# Designing a minibinder for a DUF3343 domain-containing protein

The target is a DUF3343 domain-containing protein from a Syntrophomonadaceae bacterium.

Target sequence: MNNQADGDIGSLIKLREYGVVTFMSTSSALKAERVMKAAERTFLVIPTPREISTSCGLSLKVVPEDINEFCQILREGGVDIDGVYHLSKDGRKTEVNRLNV

Starting binder: NSFLTKEQIEIIKIAIEEMEEELEESGEDSIPMTINPKKETIYLELDKNGSIFLEVRKGDDVRTYSIFLENADEFLESFLKNQ

All structures and binding effects described here are computed, not measured in a laboratory.

## Step 1: E18W and M33S

With E18W and M33S, predicted affinity decreases sharply from the starting design, our initial template. In the template, E18 in the binder's first helix forms a salt bridge with target R16, and both E18 and first-strand M33 lie against target I13. Tryptophan removes the charge and serine shrinks the hydrophobic surface. Either could matter, but the variant has no reliable binding pose to inspect.

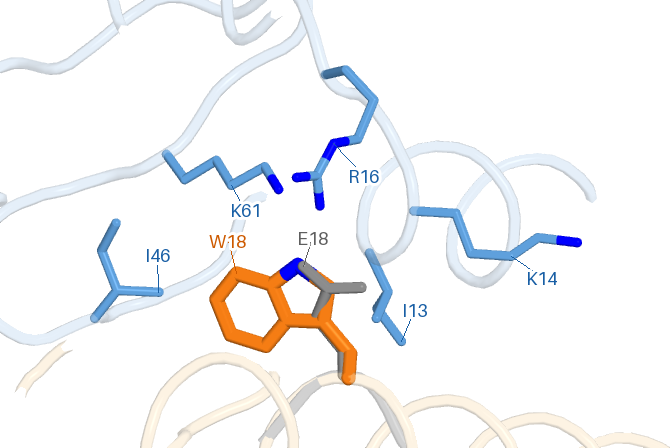
E18W overlaid on the template's pose near target I13 and R16, with the old side chain gray, the new one orange and target residues blue. Only one of the repeated predictions is pictured each time, with dashes for its possible hydrogen bonds; the text goes by what most predictions agree on, which may be fewer bonds.

## Step 2: E18M and K38N

This pair ranks far lower than the template. Methionine touches target I13 and K14 but cannot pair electrostatically with R16. In the binder's loop, N38 trades lysine's contacts with target N3 and D6 for one with target E40, and nearby backbone hydrogen bonds to target K37 disappear. Both sites may contribute.

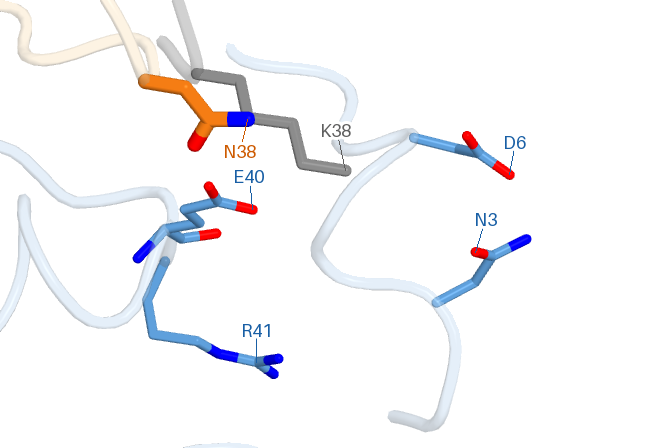
K38N beside target N3, D6 and E40.

## Step 3: I14L and E21Q

Predicted affinity is essentially unchanged by these first-helix mutations. Leucine keeps the contacts with target I13 and K14 and adds G10, although binder M33 loses touch with I13. Position 21 only grazes target R16 as either residue, which may explain why neutralizing it is tolerated here.

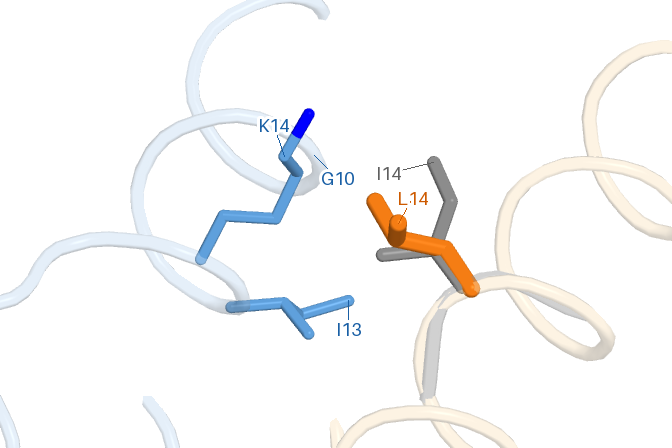
I14L with target G10, I13 and K14.

## Step 4: G27E and I35D

The variant carrying G27E and I35D ranks much lower, and its placement on the target is uncertain. Binder G27 is a loop residue without stable target contacts, whereas first-strand I35 nestles against target I9, I13 and L44. Putting a carboxylate among those hydrophobic side chains is the likelier problem, though replacing glycine could also strain the loop.

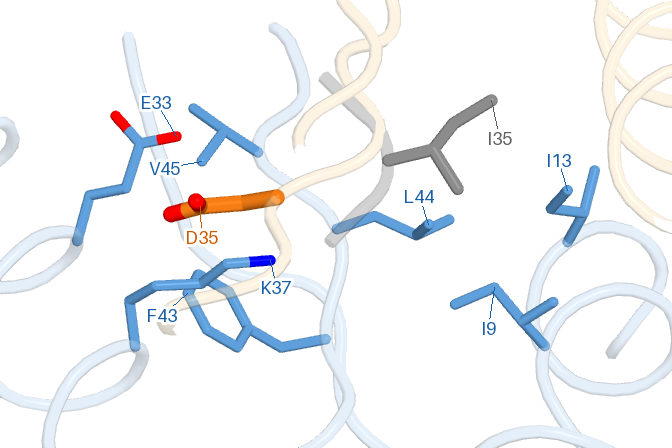
I35D overlaid on the template's pose near target I9, I13 and L44.

## Step 5: I35Q and K38W

Predicted affinity falls steeply with I35Q and K38W, again without a dependable pose. Glutamine is neutral but still polar, so it probably suits the hydrophobic patch poorly too. The bulky tryptophan in the binder's loop is another possible cause.

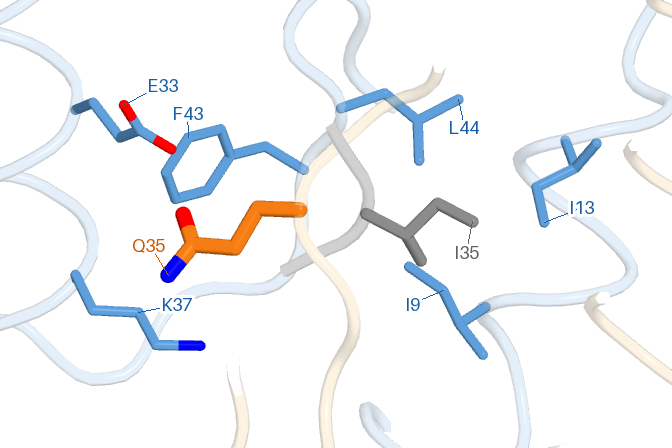
I35Q overlaid on the template's pose, with target I9, I13 and L44.

## Step 6: S26T and K38P

Predicted affinity increases with S26T and K38P, and this variant becomes the template. At the end of the binder's first helix, T26 only brushes target R50, where serine made a backbone hydrogen bond. P38 leaves target N3 and D6 and rests against target E40.

These contacts do not obviously explain the gain. Proline restricts backbone rotation, so following binder P37 it may hold the loop in a useful shape, but neither mutation is tested alone.

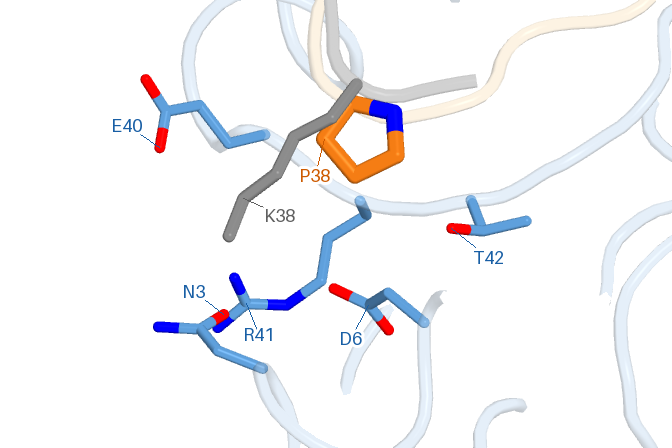
K38P among target N3, D6 and E40.

## Step 7: E18Q and P38M

Against the new template, predicted affinity is much lower. Glutamine resembles glutamate in size and still meets target I13, but the R16 salt bridge and K14 contact are gone. M38 only skims target E40 and T42, and binder N36 loses its hydrogen bond to target K37. Lost charge and a looser loop are both plausible causes.

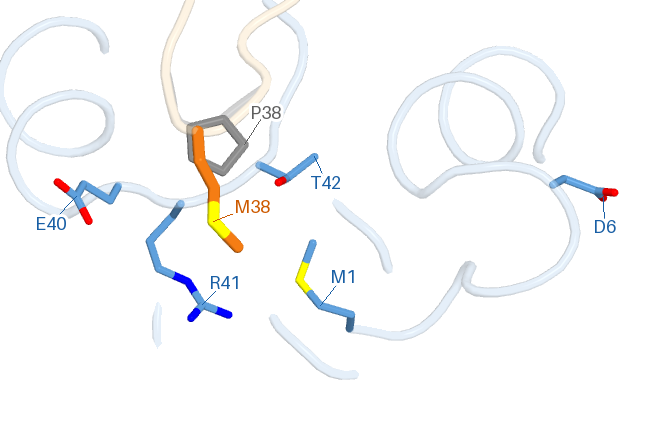
P38M near target E40 and T42.

## Step 8: T34Q and P38Y

Together, T34Q and P38Y rank far lower and yield no trustworthy pose. In the template, binder T34 pairs its backbone with target V45 and also packs against it. Glutamine lacks threonine's strand-favoring branched shape, while tyrosine replaces a compact, rigid loop residue with a large one. Either might disturb the strand pairing.

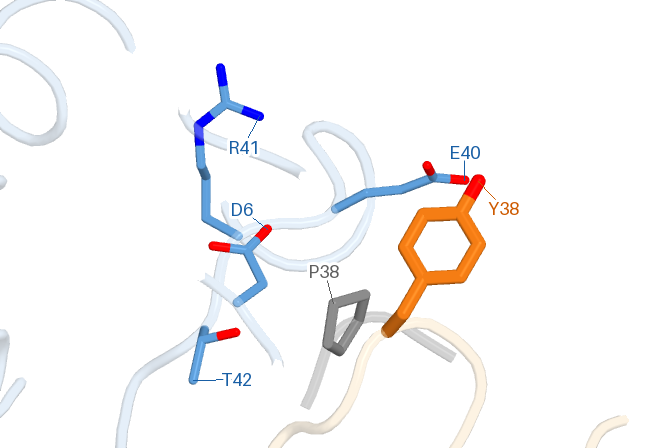
P38Y overlaid on the template's pose beside target E40 and T42.

## Step 9: I11V and I14L

These conservative first-helix mutations leave the ranking about level. V11 still reaches target I9. L14 touches target G10 and K14, but neither it nor binder M33 now contacts I13. This helix face seems to tolerate modest changes in hydrophobic shape.

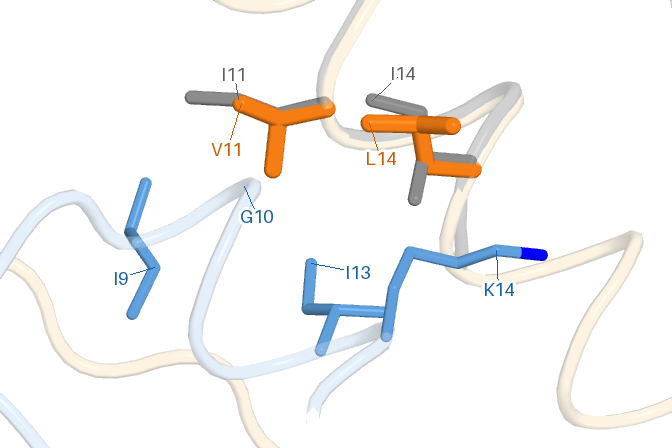
I14L and I11V facing target I9, G10, I13 and K14.

## Step 10: N36H and F79L

The design with N36H and F79L ranks higher and takes over as the template. On the binder's first strand, histidine preserves asparagine's hydrogen bonds to target E33 and K37, its packing against K37 and F43, and its backbone pairing with F43. It also packs against E33.

A ring that adds surface while retaining hydrogen bonds plausibly suits this partly polar site. Position 79, in the second helix, makes no lasting target contact either way, but could act through the binder's fold.

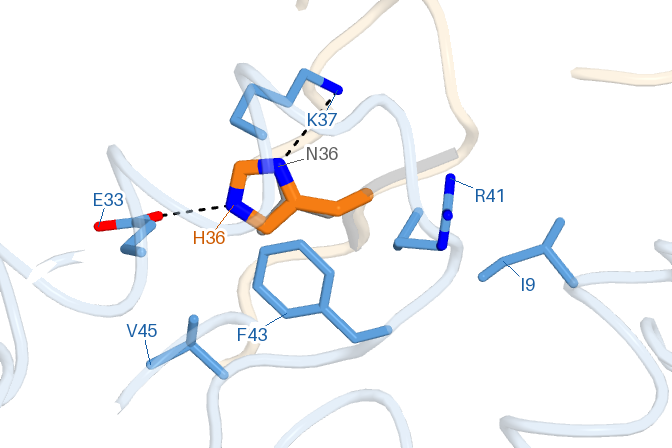
N36H with target E33, K37 and F43.

## Step 11: E28D and E40G

Predicted affinity hardly moves with these binder loop mutations, so neither is kept. D28 forms a salt bridge with target R50 that the template lacks. G40 retains the hydrogen bond to target K37, since that bond uses the backbone. Binder I31 gains contact with target P47, while P38 and T41 lose theirs with target E40 and K37, respectively. Gains and losses may cancel.

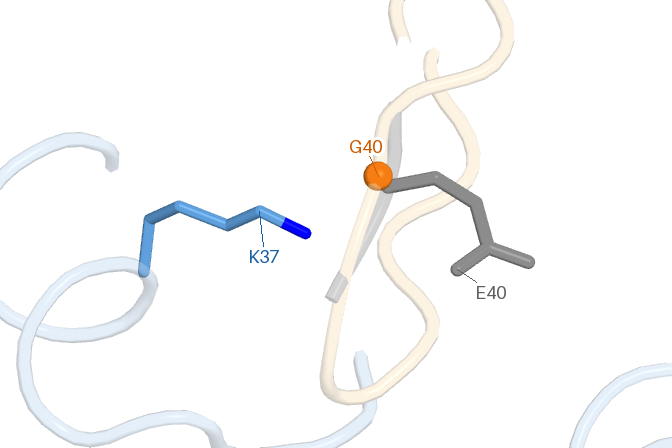
Binder mutation E40G next to target K37.

## Step 12: T34G and K39G

Introducing both glycines decreases predicted affinity. G34 maintains backbone pairing with target V45 but has no side chain to pack against it. G39 gives up the loop's salt bridge with target E40. Binder H36 also loses its hydrogen bond to target K37, and P38 its contact with target E40. Added flexibility may compound these losses.

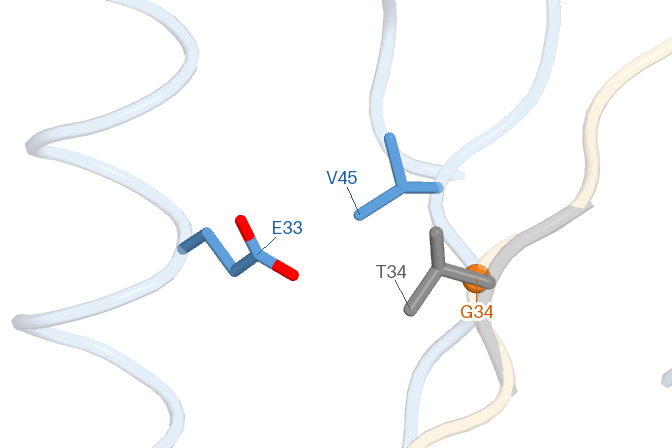
T34G alongside target E33 and V45.

## Step 13: H36N and P38K

Restoring these starting residues makes the design rank lower. N36 keeps its hydrogen bonds but no longer packs against target E33, and K38 swaps contact with target E40 for a backbone hydrogen bond to D6. Because T26 and L79 remain, this supports a benefit from H36, P38 or both.

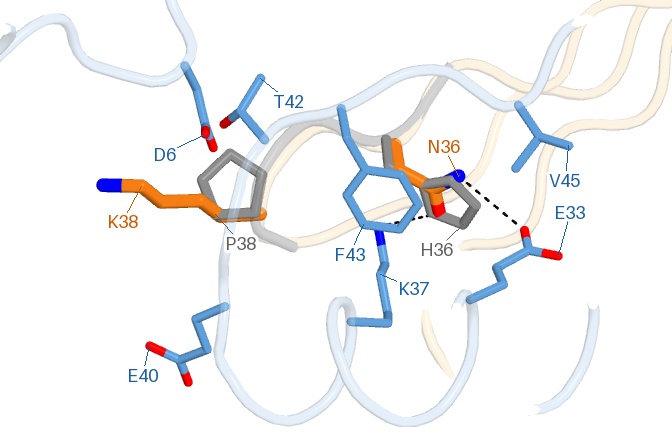
H36N and P38K with target D6, E33, K37, E40 and F43.

## Step 14: E18D and H36Q

Predicted affinity drops heavily with E18D and H36Q, and no convincing pose emerges. Aspartate keeps the charge but may be too short to reach target R16 well. Glutamine can hydrogen-bond, yet lacks histidine's flat ring for packing near target E33, K37 and F43. The effects cannot be separated.

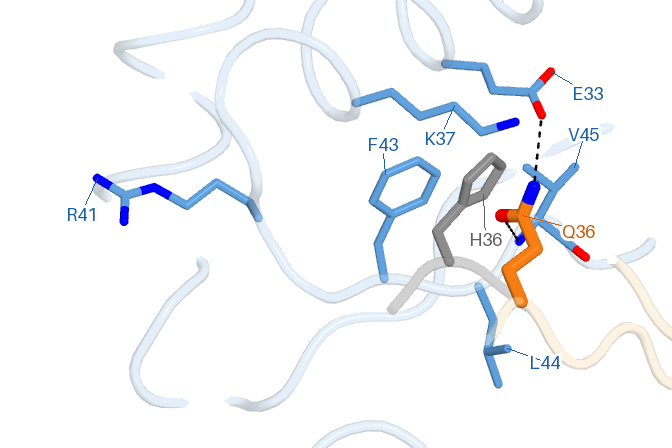
H36Q near target E33, K37 and F43.

## Step 15: I11Q and E18F

Here predicted affinity is lower than the template's. Binder Q11 still contacts target I9, though with a more polar side chain. F18 forfeits the R16 salt bridge and only glances off target I13 and K61, suggesting that aromatic bulk is a poor substitute for glutamate.

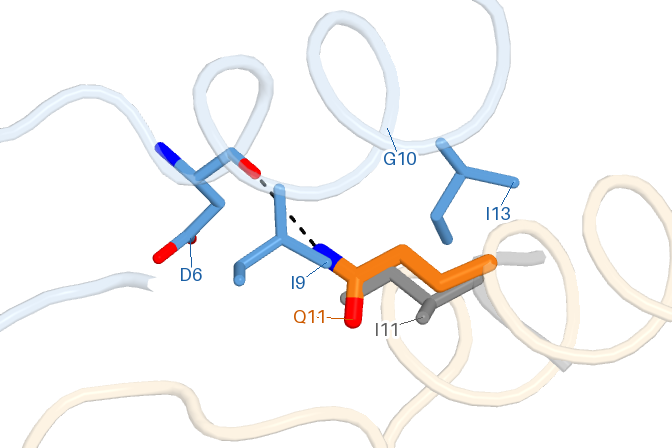
I11Q beside target I9 and I13.

## Step 16: E28A and P32I

This combination ranks about level with the template. Binder position 28 has no persistent target contact before or after. On the first strand, I32 keeps proline's contact with target P47 and extends to L58. Binder I31 also reaches P47, while T26 loses its packing against target R50, with no evident net benefit.

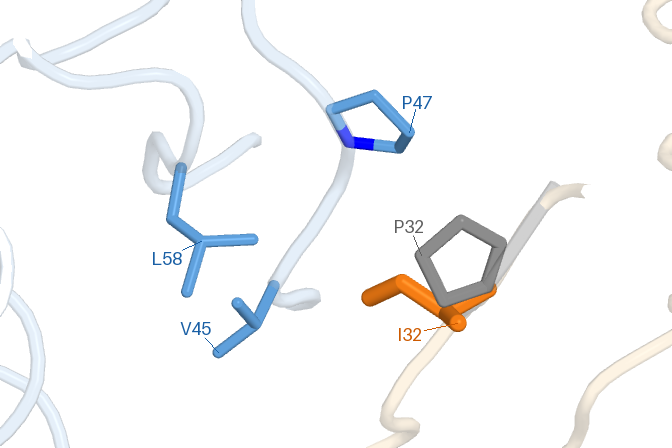
P32I with target P47 and L58.

## Step 17: E18R and E21P

A large decrease in predicted affinity follows E18R and E21P. Binder R18 touches target I13 and K14 but brings positive charge close to R16. P21 removes the salt bridge that E21 makes with R16 in this template, and probably distorts the helix. Binder M33 and I35 also lose target I13, and H36 its hydrogen bond to K37, suggesting wider disruption.

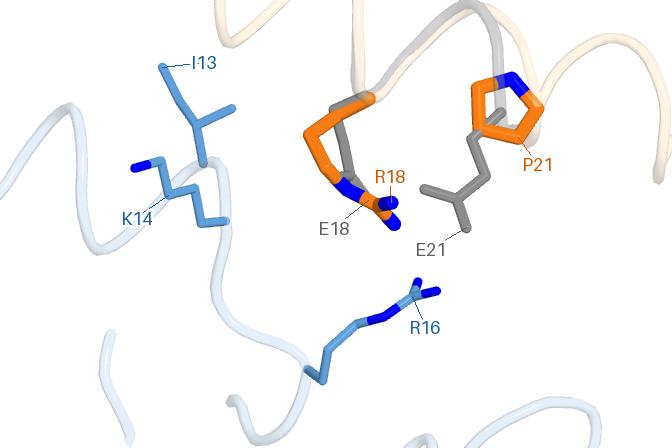
E18R and E21P near target I13, K14 and R16.

## Step 18: E22D and P32I

Predicted affinity stays about the same, so the template stands. In the binder's first helix, the shorter D22 still forms a salt bridge with target K89. I32 again meets target P47, this time without L58. New contacts from binder E18 to target K14 and I31 to P47 bring no clear advantage.

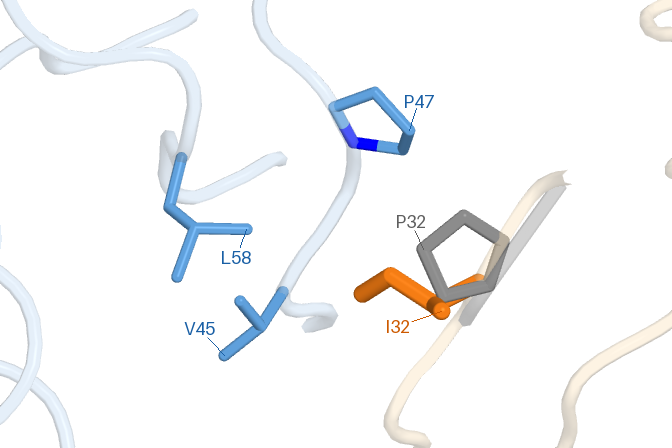
P32I beside target V45, P47 and L58.

## What this target wants from a binder

The best design is the step 10 template, carrying S26T, N36H, K38P and F79L. It ranks higher than the start and has a confidently predicted interface.

Final binder: NSFLTKEQIEIIKIAIEEMEEELEETGEDSIPMTIHPPKETIYLELDKNGSIFLEVRKGDDVRTYSIFLENADEFLESLLKNQ

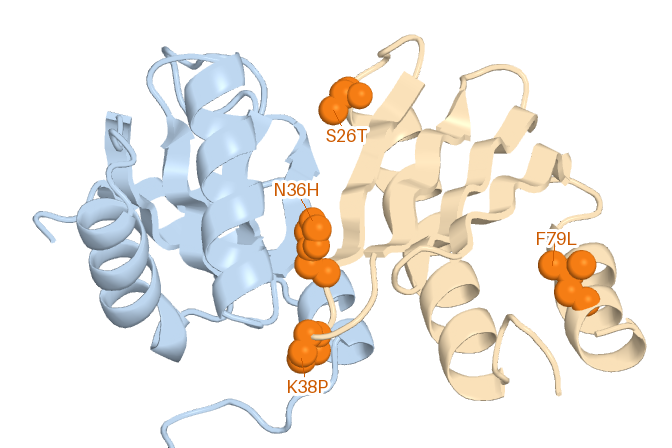
The final complex, with the target pale blue, the binder pale orange and side chains that differ from the start as orange spheres.

The predictions favor a hydrophobic center: binder I11, I14, A15, M33 and I35 covering target I9, I13 and L44. Beside it, the binder's strand pairs with target V45 and F43, with branched T34 for packing and H36 for both packing and hydrogen bonds to target E33 and K37. The favored loop has rigid P38 and positive K39 next to target E40.

Along the helix, the predictions favor acidic residues facing target R16 and K89, especially glutamate at 18. Every variant replacing E18 ranks lower, although each carries another mutation too. Conservative changes at binder positions 11, 14 and 22 appear tolerated, as do the substitutions tried at 28, 32 and 40.

With the same caution about paired mutations, the modelling argues against polar residues at 35, positive charge at 18, proline at 21, large residues at 38, and glycine at 34 and 39.